# Editing an antibody against L-rhamnose mutarotase

The target is L-rhamnose mutarotase from *Verminephrobacter eiseniae*: MSTEKVAFRMFLIPGCAAEYQRRHAAIWPELSALLRAAGVSDYSIYLDQEHHVLFATLRRSRAHGMDALPAHPVMRRWWAHMADIMRYGTDGTPIVEPLPCMFHMD

The starting antibody Fv, numbered sequentially along each chain: VH: QVQLVQSGAEVKKPGASVKVSCKAFGYTFTFHLMHWVRQAPGQGLEWVGWINAIDGKTRYAQKFQGRVTMTRDTSISTAYMELSRLRSDDTAVYYCARFGHPSYYNLNHYWGQGTMVTVSS VL: DIQMTQSPSSVSASVGDRVTIACQASQSIRKYLNWYQQRPGKAPQLLIYKASNLQSGVPSRFSGSGSGTDFTLTINSLQPEDFATYYCQQGFYSPGTFGGGTKLEIK

Co-folded model of the target and the binder:
């Protein structure tokens, strides 16, 4: 099945790295299931501790359902759950900035 | 159809406390932050804080730390802001607001009608 | 904290005029800038989000531009209902900071 690799960055509130990691270690099973059903796999999040920037990479199917996630109750609950330790837009969702792929090697 | 309905105007003496309510209609209350913003007569908008309806966690502007308490009752979809040790310069309209929506679908920002709190000596 | 400086603090204009309102942040807020309109006795209403995106139901005579620290709201061909106070708000840093406002009055 055809997939594409996607990267983006998010922003962590300073001092919250341990809590961020703890919450993801306890990620809700229903959120994991939702992301997989949307075609997401190989999802990793890395932290630049100096600048408090989270770098994420993932693979998604080309027919992915990620654009429907903002309307899903589980996704909305997770975003509300994380709002105190990440930079969010005034809309109540995480600030996310897409990153272009500059190089890929199989 | 989203609507935020606030409690009525209050007149208080210096040193008292006030508790303003904000009842939410037309959306799943626990999915969003509730913000509180005030506006003194003839002045600009001033952010007071937010409460996360899902778990009750709060963040307050430093100016209000120690005097403001935000709570919510999920069974009636209602947020509360209590401000204690009132001073005359706390006289303002207090708004609750749900700031919506990002890039994934159409975003709507909703404000309550405002609650006038008058603190007079 | 982030300071948001709005200018002018007031402007007088006539129906049909073009008005530009500026907002400057003390450090980069990238594109995370909202514009609100507030009519007397009413709650603020969102006009523009993420610097340049028009909120649903807002007339196309409103537009926003800018990124980083310098932003503008432009109102083309003013209408009688446009006489109000306008606020910018940054949404990148907590707390979400408002500008001081610009009162648009009929000349």
């Amino acid at each position: 099945m055809s997939t594409e690799k996607v990267a983006f960055r998010m922003f962590l509130i300073p001092g919250c790295a341990a809590e961020y990691q703890r919450r993801h270690a306890a990620i809700w099973p229903e959120l994991s299931a939702l992301l997989r059903a949307a075609g997401v796999s190989d999802y990793s999040i890395y932290l630049d501790q100096e600048h408090h920037v989270l770098f994420a990479t993932l693979r998604r199917s080309r027919a992915h359902g990620m654009d429907a996630l903002p309307a899903h109750p589980v996704m909305r609950r997770w975003w509300a759950h994380m709002a105190d330790i990440m930079r969010y837009g005034t809309d109540g969702t995480p600030i996310v900035e897409p990153l272009p792929c500059m190089f890929h090697m199989d | 159809q989203v609507q935020l309905v606030q409690s009525g105007a209050e007149v208080k003496k210096p040193g008292a406390s006030v508790k303003v309510s904000c009842k939410a209609f037309g959306y799943t209350f626990t999915f969003h932050l509730m913000h509180w913003v005030r506006q003194a007569p003839g002045q600009g908008l001033e952010w007071v804080g937010w409460i996360n309806a899902i778990d009750g966690k709060t963040r307050y502007a430093q100016k209000f730390q120690g005097r403001v308490t935000m709570t919510r009752d999920t069974s009636i979809s209602t947020a509360y802001m209590e401000l204690s040790r009132l001073r005359s310069d706390d006289t303002a309209v207090y708004y609750c607001a749900r700031f919506g929506h990002p890039s994934y679908y159409n975003l709507n920002h909703y404000w309550g009608q405002g609650t006038m709190v008058t603190v007079s000596s | 904290d982030i300071q948001m400086t709005q200018s002018p603090s007031s402007v007088s204009a006539s129906v049909g005029d073009r008005v530009t309102i500026a907002c400057q942040a003390s450090q980069s807020i990238r594109k995370y800038l909202n514009w609100y309109q507030q009519r007397p006795g009413k709650a603020p209403q969102l006009l523009i989000y993420k610097a340049s995106n028009l909120q649903s139901g807002v007339p196309s005579r409103f537009s926003g531009s800018g990124s980083g620290t310098d932003f503008t709201l432009t109102i083309n061909s003013l209408q009688p209902e446009d006489f109000a106070t306008y606020y910018c708000q940054q949404g990148f840093y907590s707390p979400g900071t408002f500008g001081g406002g610009t009162k648009l009055e009929i000349k």

All structures and binding outcomes here come from computation, not measurement.

## Candidate 1

What's the likely effect of changing light-chain serine 94, which grazes target Arg87, to glutamine?

Likely a gain in predicted binding, and the edit stays. Gln94 hydrogen-bonds to the backbone of target Tyr88, probably helped by its longer reach.

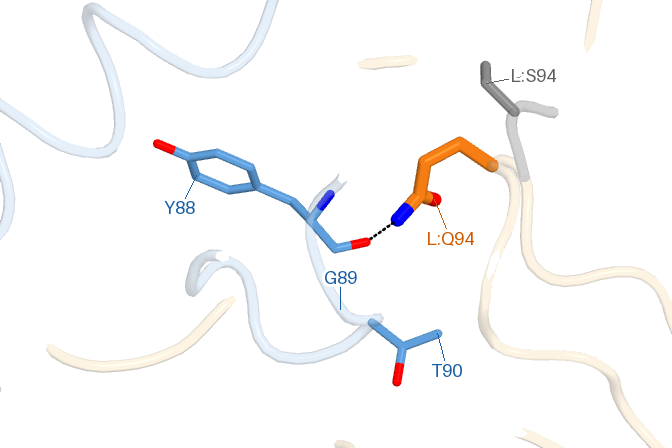
Light-chain serine 94 to glutamine beside target Tyr88, Gly89 and Thr90, with the old side chain gray, the new one orange and target residues blue. These views use one predicted model apiece and draw its polar contacts as dashes; the description keeps to bonds found in a majority of the models.

## Candidate 2

Heavy-chain serine 103, with no steady contact, becomes glutamine. Light-chain glycine 91, which brushes the target around Thr90, and tyrosine 93, which rests on target Arg87, both become serine. Is binding diminished?

No, predicted binding is slightly enhanced, and all three edits carry forward. Ser93 hydrogen-bonds to target Arg87, while Gln103 and Ser91 make only glancing contacts. The bond may help, but its contribution isn't isolated.

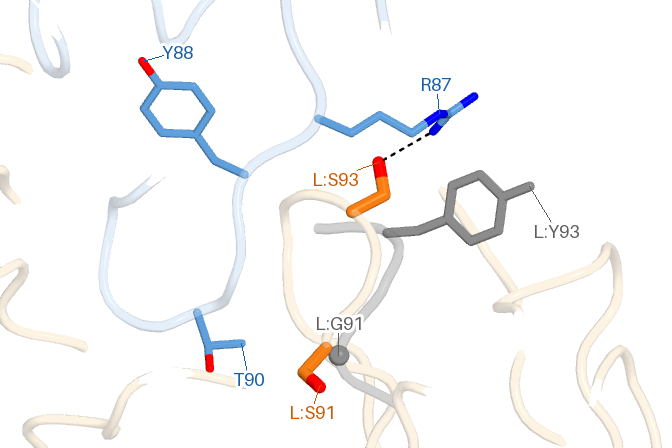
Light-chain glycine 91 and tyrosine 93 to serine, near target Arg87, Tyr88 and Thr90.

## Candidate 3

Light-chain arginine 30 lies against target Phe11 and forms a salt bridge with Glu97, despite the target's like-charged Arg9 nearby. Light-chain serine 91 skims target Gly89, Thr90 and Ile95. Does changing both to tryptophan disrupt association?

Yes, predicted association is disrupted, and the edits are dropped. Both rings find packing, but the salt bridge disappears and the antibody shifts. Added bulk seems a poor trade here.

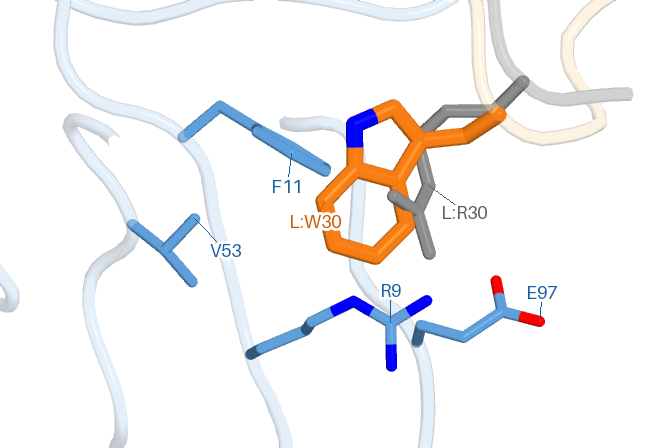
Light-chain arginine 30 to tryptophan, with target Arg9, Phe11, Val53 and Glu97.

## Candidate 4

Heavy-chain phenylalanine 31, nestled against target Ala71, Pro73 and Arg76, becomes glutamate. Light-chain tyrosine 32, which contacts target Ile95 and hydrogen-bonds to Glu97, becomes alanine. Is binding preserved, improved or reduced?

Greatly reduced, in the prediction, so neither edit stays. No reliable bound arrangement emerges, perhaps because two separate patches lose aromatic packing at once.

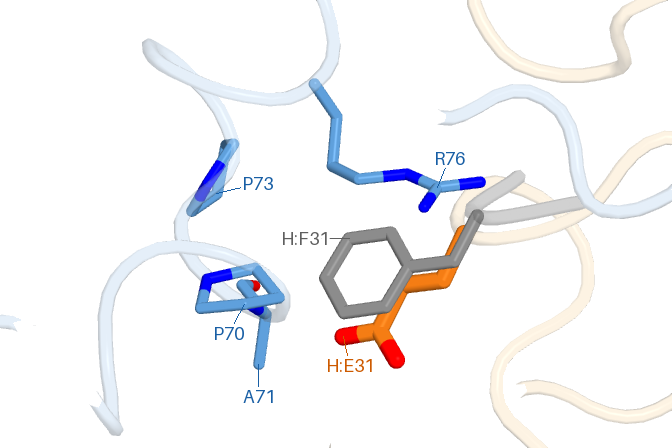
Heavy-chain phenylalanine 31 to glutamate, with target Pro70, Ala71, Pro73 and Arg76.

## Candidate 5

Heavy-chain histidine 109, without a steady contact, becomes phenylalanine. Light-chain arginine 30, the partner of target Glu97, becomes serine, and light-chain phenylalanine 92, against target Phe11, Arg87 and Ile95, becomes tyrosine. True or false: these edits favor binding.

False; they are predicted to disfavor it strongly and are discarded. The complex is too uncertain to interpret, though the missing salt bridge is a suspect.

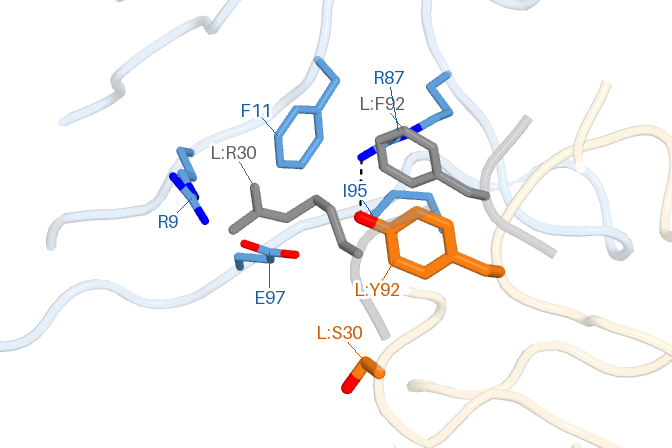
Light-chain phenylalanine 92 to tyrosine and arginine 30 to serine, near target Phe11, Arg87, Ile95 and Glu97.

## Candidate 6

Heavy-chain histidine 101, against target Asp91, becomes serine. Light-chain serine 93, bonded to target Arg87, becomes asparagine, and light-chain glutamine 94, now contacting target Tyr88 and Gly89, reverts to serine. Good or bad for binding?

Good, by prediction, and all three are kept. Ser101 adds a hydrogen bond to target Asp91, Asn93 still bonds to target Arg87, and Ser94 pairs backbone to backbone with target Tyr88. The Asp91 bond is a plausible cause, but no edit can take sole credit.

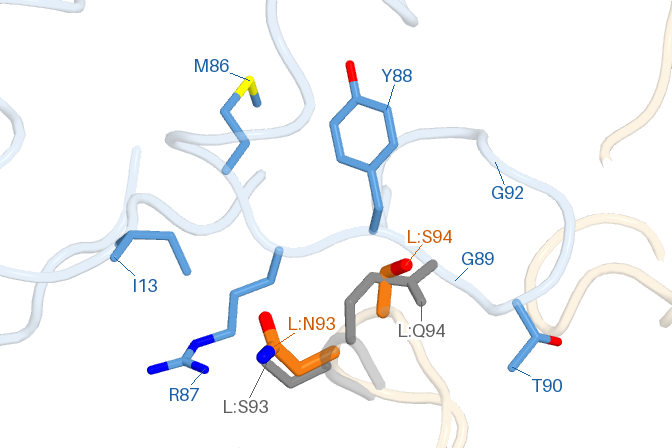
Light-chain glutamine 94 to serine and serine 93 to asparagine, near target Arg87, Tyr88 and Gly89.

## Candidate 7

Light-chain phenylalanine 92 sits against target Phe11, Arg87 and Ile95. What's the likely effect of changing it alone to tyrosine?

Likely a loss in computed binding, so phenylalanine remains. Tyr92 only grazes those residues, and light-chain Ser94 loses its backbone bond. The added hydroxyl may be awkward to accommodate in this setting.

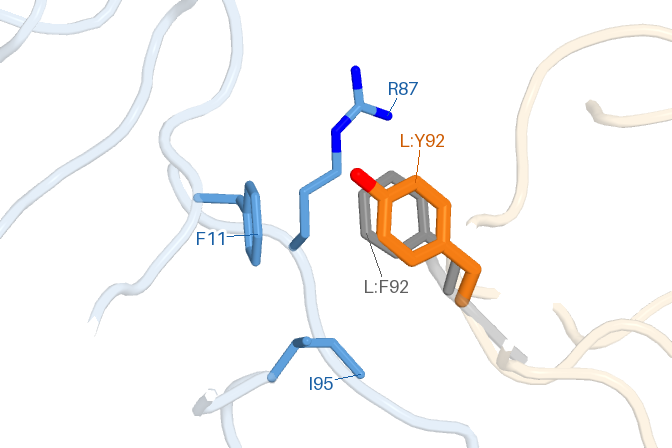
Light-chain phenylalanine 92 to tyrosine, with target Phe11, Arg87 and Ile95.

## Candidate 8

Heavy-chain isoleucine 54 leans on target Pro73, Arg76 and Arg77. Is binding diminished when it becomes aspartate?

Yes, predicted binding is diminished, and isoleucine stays. Asp54 forms a salt bridge with target Arg77 but gives up the other two contacts. Nonpolar packing along this helix appears to be worth more than a charge pair.

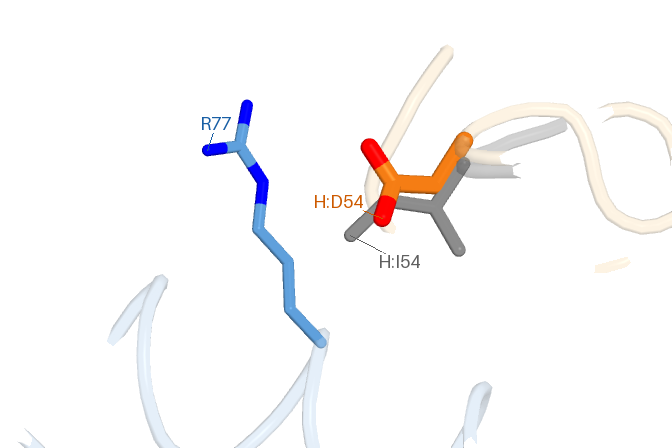
Heavy-chain isoleucine 54 to aspartate beside target Arg77, with the old binder overlaid on the new pose.

## Candidate 9

Does changing only light-chain arginine 30, which engages target Phe11 and Glu97, to serine disrupt association?

Yes, modelled association is severely disrupted, so arginine stays. Ser30 hydrogen-bonds to target Glu97, but the salt bridge and Phe11 packing vanish. Light-chain Tyr32 and Phe92 also lose contacts, suggesting that arginine supports the whole patch.

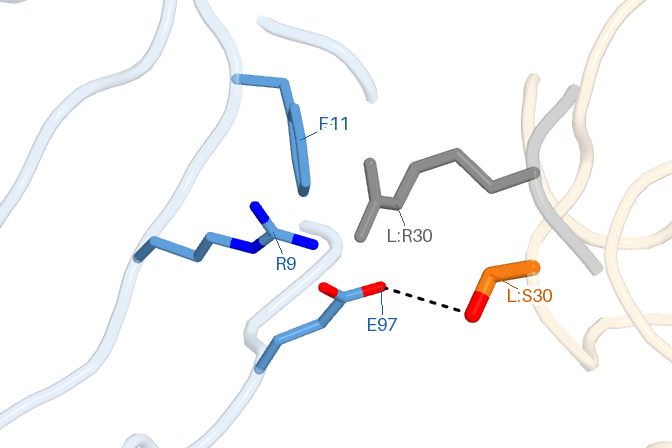
Light-chain arginine 30 to serine, with target Arg9, Phe11 and Glu97.

## Candidate 10

Light-chain asparagine 93 hydrogen-bonds to target Arg87. Is binding preserved, improved or reduced when it returns to serine?

Improved, according to the prediction, and serine carries forward. It bonds to the same arginine, so the contacts don't explain the gain.

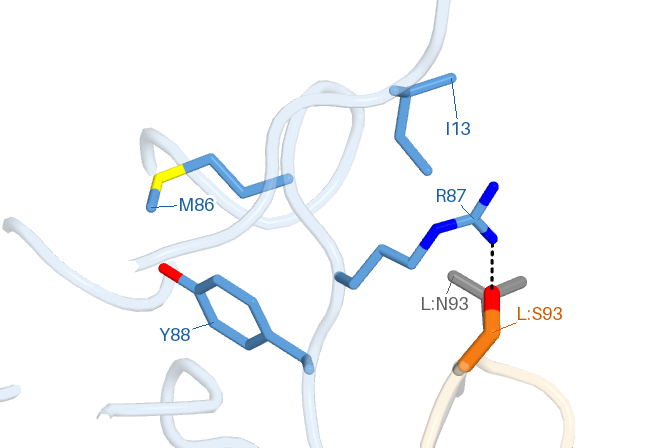
Light-chain asparagine 93 to serine, with target Ile13, Met86, Arg87 and Tyr88.

## Candidate 11

Heavy-chain phenylalanine 31, on target Ala71 and Arg76, and light-chain phenylalanine 92, on target Phe11, Arg87 and Ile95, both become glutamine. Heavy-chain serine 101, bonded to target Asp91, becomes asparagine. True or false: this favors binding relative to the best design so far.

False; predicted binding falls sharply, and the edits are dropped. The antibody cannot be placed with confidence, possibly because polar amides replace two hydrophobic rings.

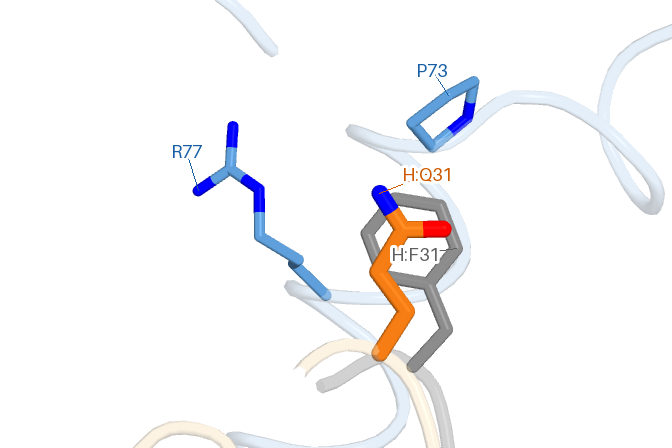
Heavy-chain phenylalanine 31 to glutamine near target Pro73 and Arg77, with the old binder overlaid on the new pose.

## Candidate 12

Heavy-chain phenylalanine 31, on target Ala71 and Arg76, becomes alanine, while light-chain arginine 30, on target Phe11 and Glu97, becomes serine. Good or bad for binding?

Very bad, as modelled, and neither is kept. Ala31 retains only a backbone hydrogen bond to target Arg76, and Ser30 has no lasting contact. The serine edit was very costly alone, so alanine's share is unclear.

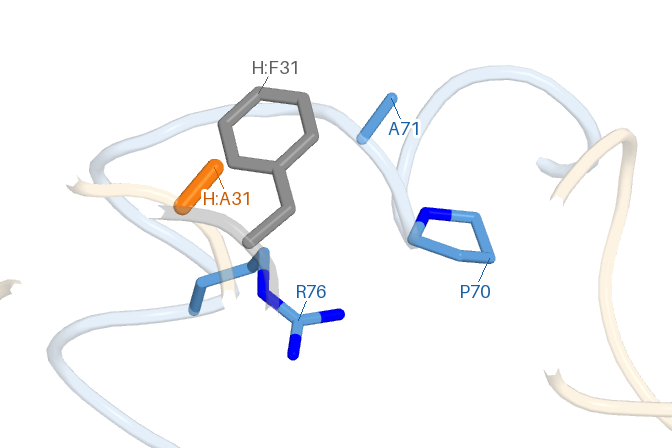
Heavy-chain phenylalanine 31 to alanine, with target Pro70, Ala71 and Arg76.

## Candidate 13

Heavy-chain tyrosine 104, against target Thr93, becomes leucine, and light-chain arginine 30, paired with target Glu97, becomes lysine. What's the likely effect?

Likely a large loss in predicted binding, so both are discarded. Lys30 keeps the salt bridge and Leu104 settles on target Pro70 and Ala71, but light-chain Phe92 loses its packing against target Phe11 and Ile95. Charge alone may not replace arginine's broad, flat tip, though leucine could also be responsible.

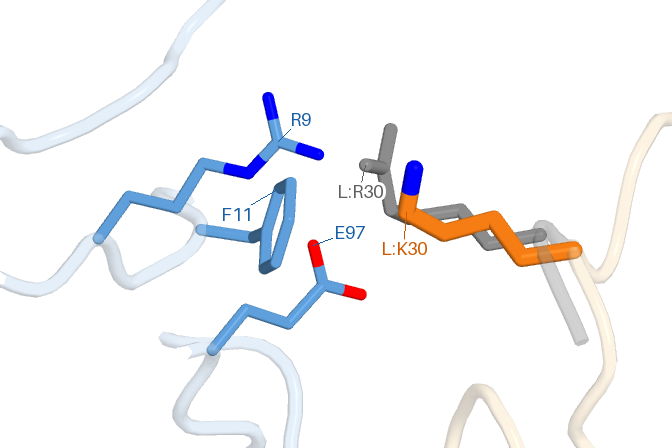
Light-chain arginine 30 to lysine, with target Arg9, Phe11 and Glu97.

## Candidate 14

Is binding diminished when heavy-chain isoleucine 54, lying along target Arg76 and Arg77, becomes glutamate?

Yes, computed binding is diminished, and the edit is dropped. Glu54 merely brushes target Pro73 and forms no salt bridge. Both acids have now lost to isoleucine, suggesting that this spot favors nonpolar contact despite its arginines.

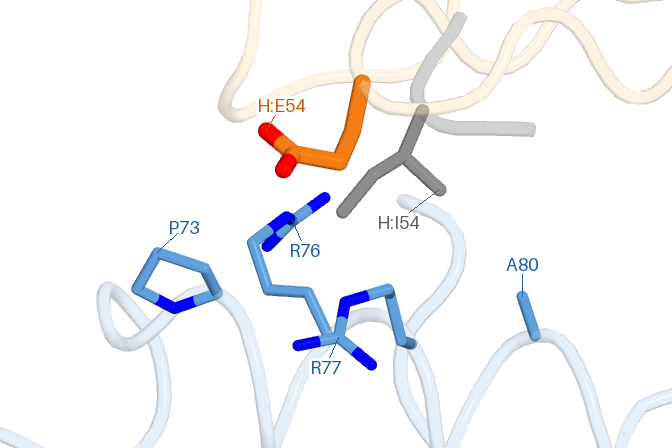
Heavy-chain isoleucine 54 to glutamate, with target Pro73, Arg76, Arg77 and Ala80.

## Candidate 15

Heavy-chain glutamine 103, grazing target Pro94 and Val96, becomes isoleucine, and heavy-chain histidine 109, with no stable contact, becomes tyrosine. Light-chain tyrosine 32, on target Ile95 and Glu97, becomes glycine. Does this disrupt association?

Yes, predicted association suffers badly, and none of the edits stays. No dependable complex emerges. As in candidate 4, losing Tyr32's ring and hydrogen bond is a plausible but unisolated cause.

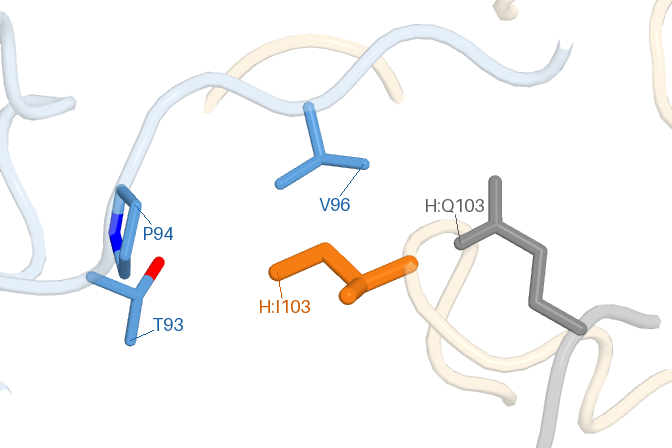
Heavy-chain glutamine 103 to isoleucine near target Thr93, Pro94 and Val96, with the old binder overlaid on the new pose.

## Candidate 16

Heavy-chain tyrosine 104, on target Thr93, becomes lysine. Heavy-chain tyrosine 105, which touches target Pro70 and hydrogen-bonds to Arg76, becomes glutamine. Light-chain glutamine 89, just reaching target Thr90, becomes serine. Is binding preserved, improved or reduced?

Reduced, in the model, so all three are dropped. Lys104 meets target Pro70, but Gln105 and Ser89 hold no steady contact, and light-chain Ser93 loses its bond to target Arg87. Contacts gained elsewhere apparently don't compensate.

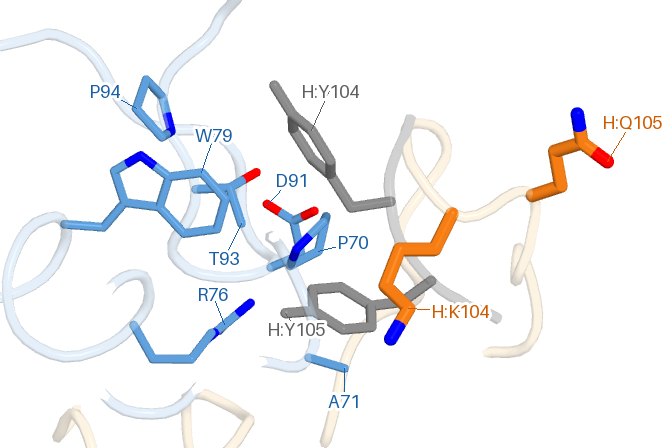
Heavy-chain tyrosine 104 to lysine and tyrosine 105 to glutamine, near target Pro70, Arg76 and Thr93.

## Candidate 17

Heavy-chain phenylalanine 31, on target Ala71 and Arg76, becomes leucine. Light-chain serine 94, now only skimming target Tyr88, becomes glutamine again. True or false: these edits favor binding over the best design so far.

True, as predicted, and both carry forward. Leu31 keeps the packing against target Ala71 and the backbone bond to Arg76. Gln94 rests against target Tyr88 and hydrogen-bonds to the Gly89 backbone. Glutamine helped alone in candidate 1, so leucine may simply be tolerated.

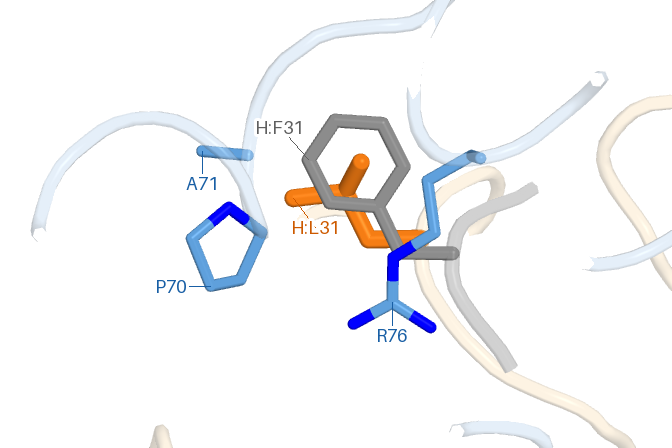
Heavy-chain phenylalanine 31 to leucine, with target Pro70, Ala71 and Arg76.

## Candidate 18

Heavy-chain leucine 33, on target Asp91 and Gly92, becomes tryptophan. Heavy-chain isoleucine 54, on target Pro73, Arg76 and Arg77, becomes leucine. Light-chain phenylalanine 92, on target Phe11, Arg87 and Ile95, becomes tyrosine. Good or bad for binding?

Neither; predicted binding is about the same, and the best design so far stands. Trp33 reaches target Ala83, and Leu54 holds target Pro73 and Arg77. This time Tyr92 keeps its packing and adds a backbone bond to target Tyr88. Packing lost at light-chain Tyr32 and Gln94 may offset the gains.

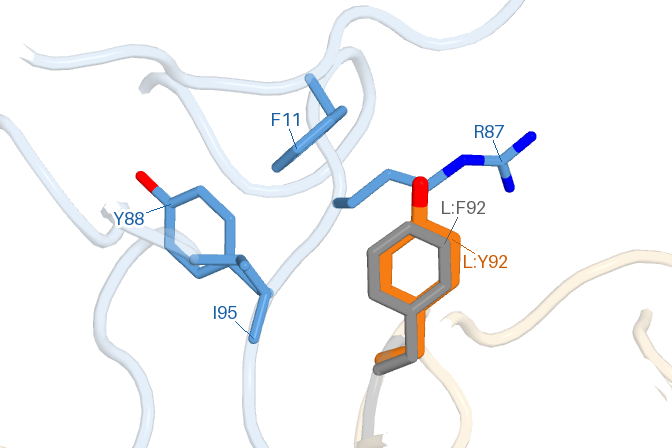
Light-chain phenylalanine 92 to tyrosine, with target Phe11, Arg87, Tyr88 and Ile95.

## Candidate 19

In the heavy chain, leucine 31, on target Ala71 and Arg76, becomes tryptophan; tyrosine 104, on target Pro70 and Thr93, becomes methionine; and tyrosine 105, now without steady contact, becomes phenylalanine. What's the likely effect?

Likely a large loss in modelled binding, and the edits are dropped. With no trustworthy structure to inspect, crowding by tryptophan and the loss of Tyr104's ring are only possible explanations.

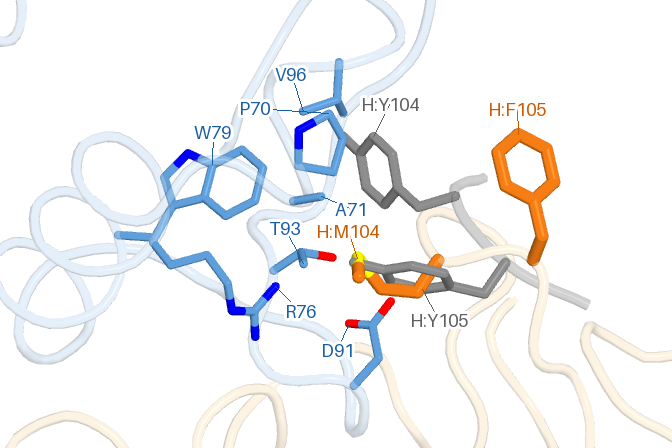
Heavy-chain tyrosine 104 to methionine and tyrosine 105 to phenylalanine, near target Pro70, Arg76 and Thr93.

## What this target wants

Candidate 17 is the best overall, with a confidently modelled interface and far better predicted binding than the start. Its changed residues are heavy-chain Leu31, Ser101 and Gln103 and light-chain Ser91, Ser93 and Gln94.

The final sequence: VH: QVQLVQSGAEVKKPGASVKVSCKAFGYTFTLHLMHWVRQAPGQGLEWVGWINAIDGKTRYAQKFQGRVTMTRDTSISTAYMELSRLRSDDTAVYYCARFGSPQYYNLNHYWGQGTMVTVSS VL: DIQMTQSPSSVSASVGDRVTIACQASQSIRKYLNWYQQRPGKAPQLLIYKASNLQSGVPSRFSGSGSGTDFTLTINSLQPEDFATYYCQQSFSQPGTFGGGTKLEIK

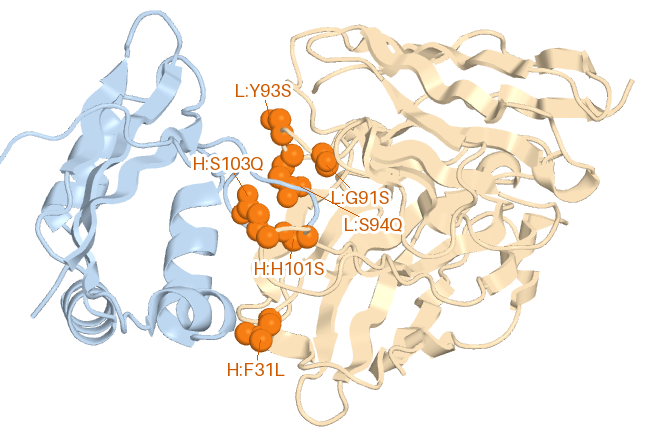
The final complex, with the target pale blue, the binder pale orange and side chains that differ from the start as orange spheres.

In the light chain, the predictions most clearly favor arginine at 30, which both covers target Phe11 and pairs with Glu97. Beside it, they favor the aromatic rings of Tyr32 and Phe92 against target Ile95. The target's Arg87 to Gly89 stretch suits hydrogen-bonding partners, with a small serine at light-chain 93 and a longer glutamine at 94.

In the heavy chain, they favor moderately sized hydrophobic residues against the target's helical patch, such as leucine or phenylalanine at 31 and isoleucine at 54. The best design also holds target Thr90 with heavy-chain His35 and Phe99, target Asp91 with heavy-chain Leu33 and Ser101, and target Pro70 and Thr93 with heavy-chain Tyr104, although none of these was tested alone.

The predictions argue against replacing light-chain Arg30 or putting an acid at heavy-chain 54. Less directly, since the evidence comes from combined edits, they discourage removing the ring of light-chain Tyr32 or heavy-chain Tyr104, and placing polar, tiny or very bulky side chains at heavy-chain 31.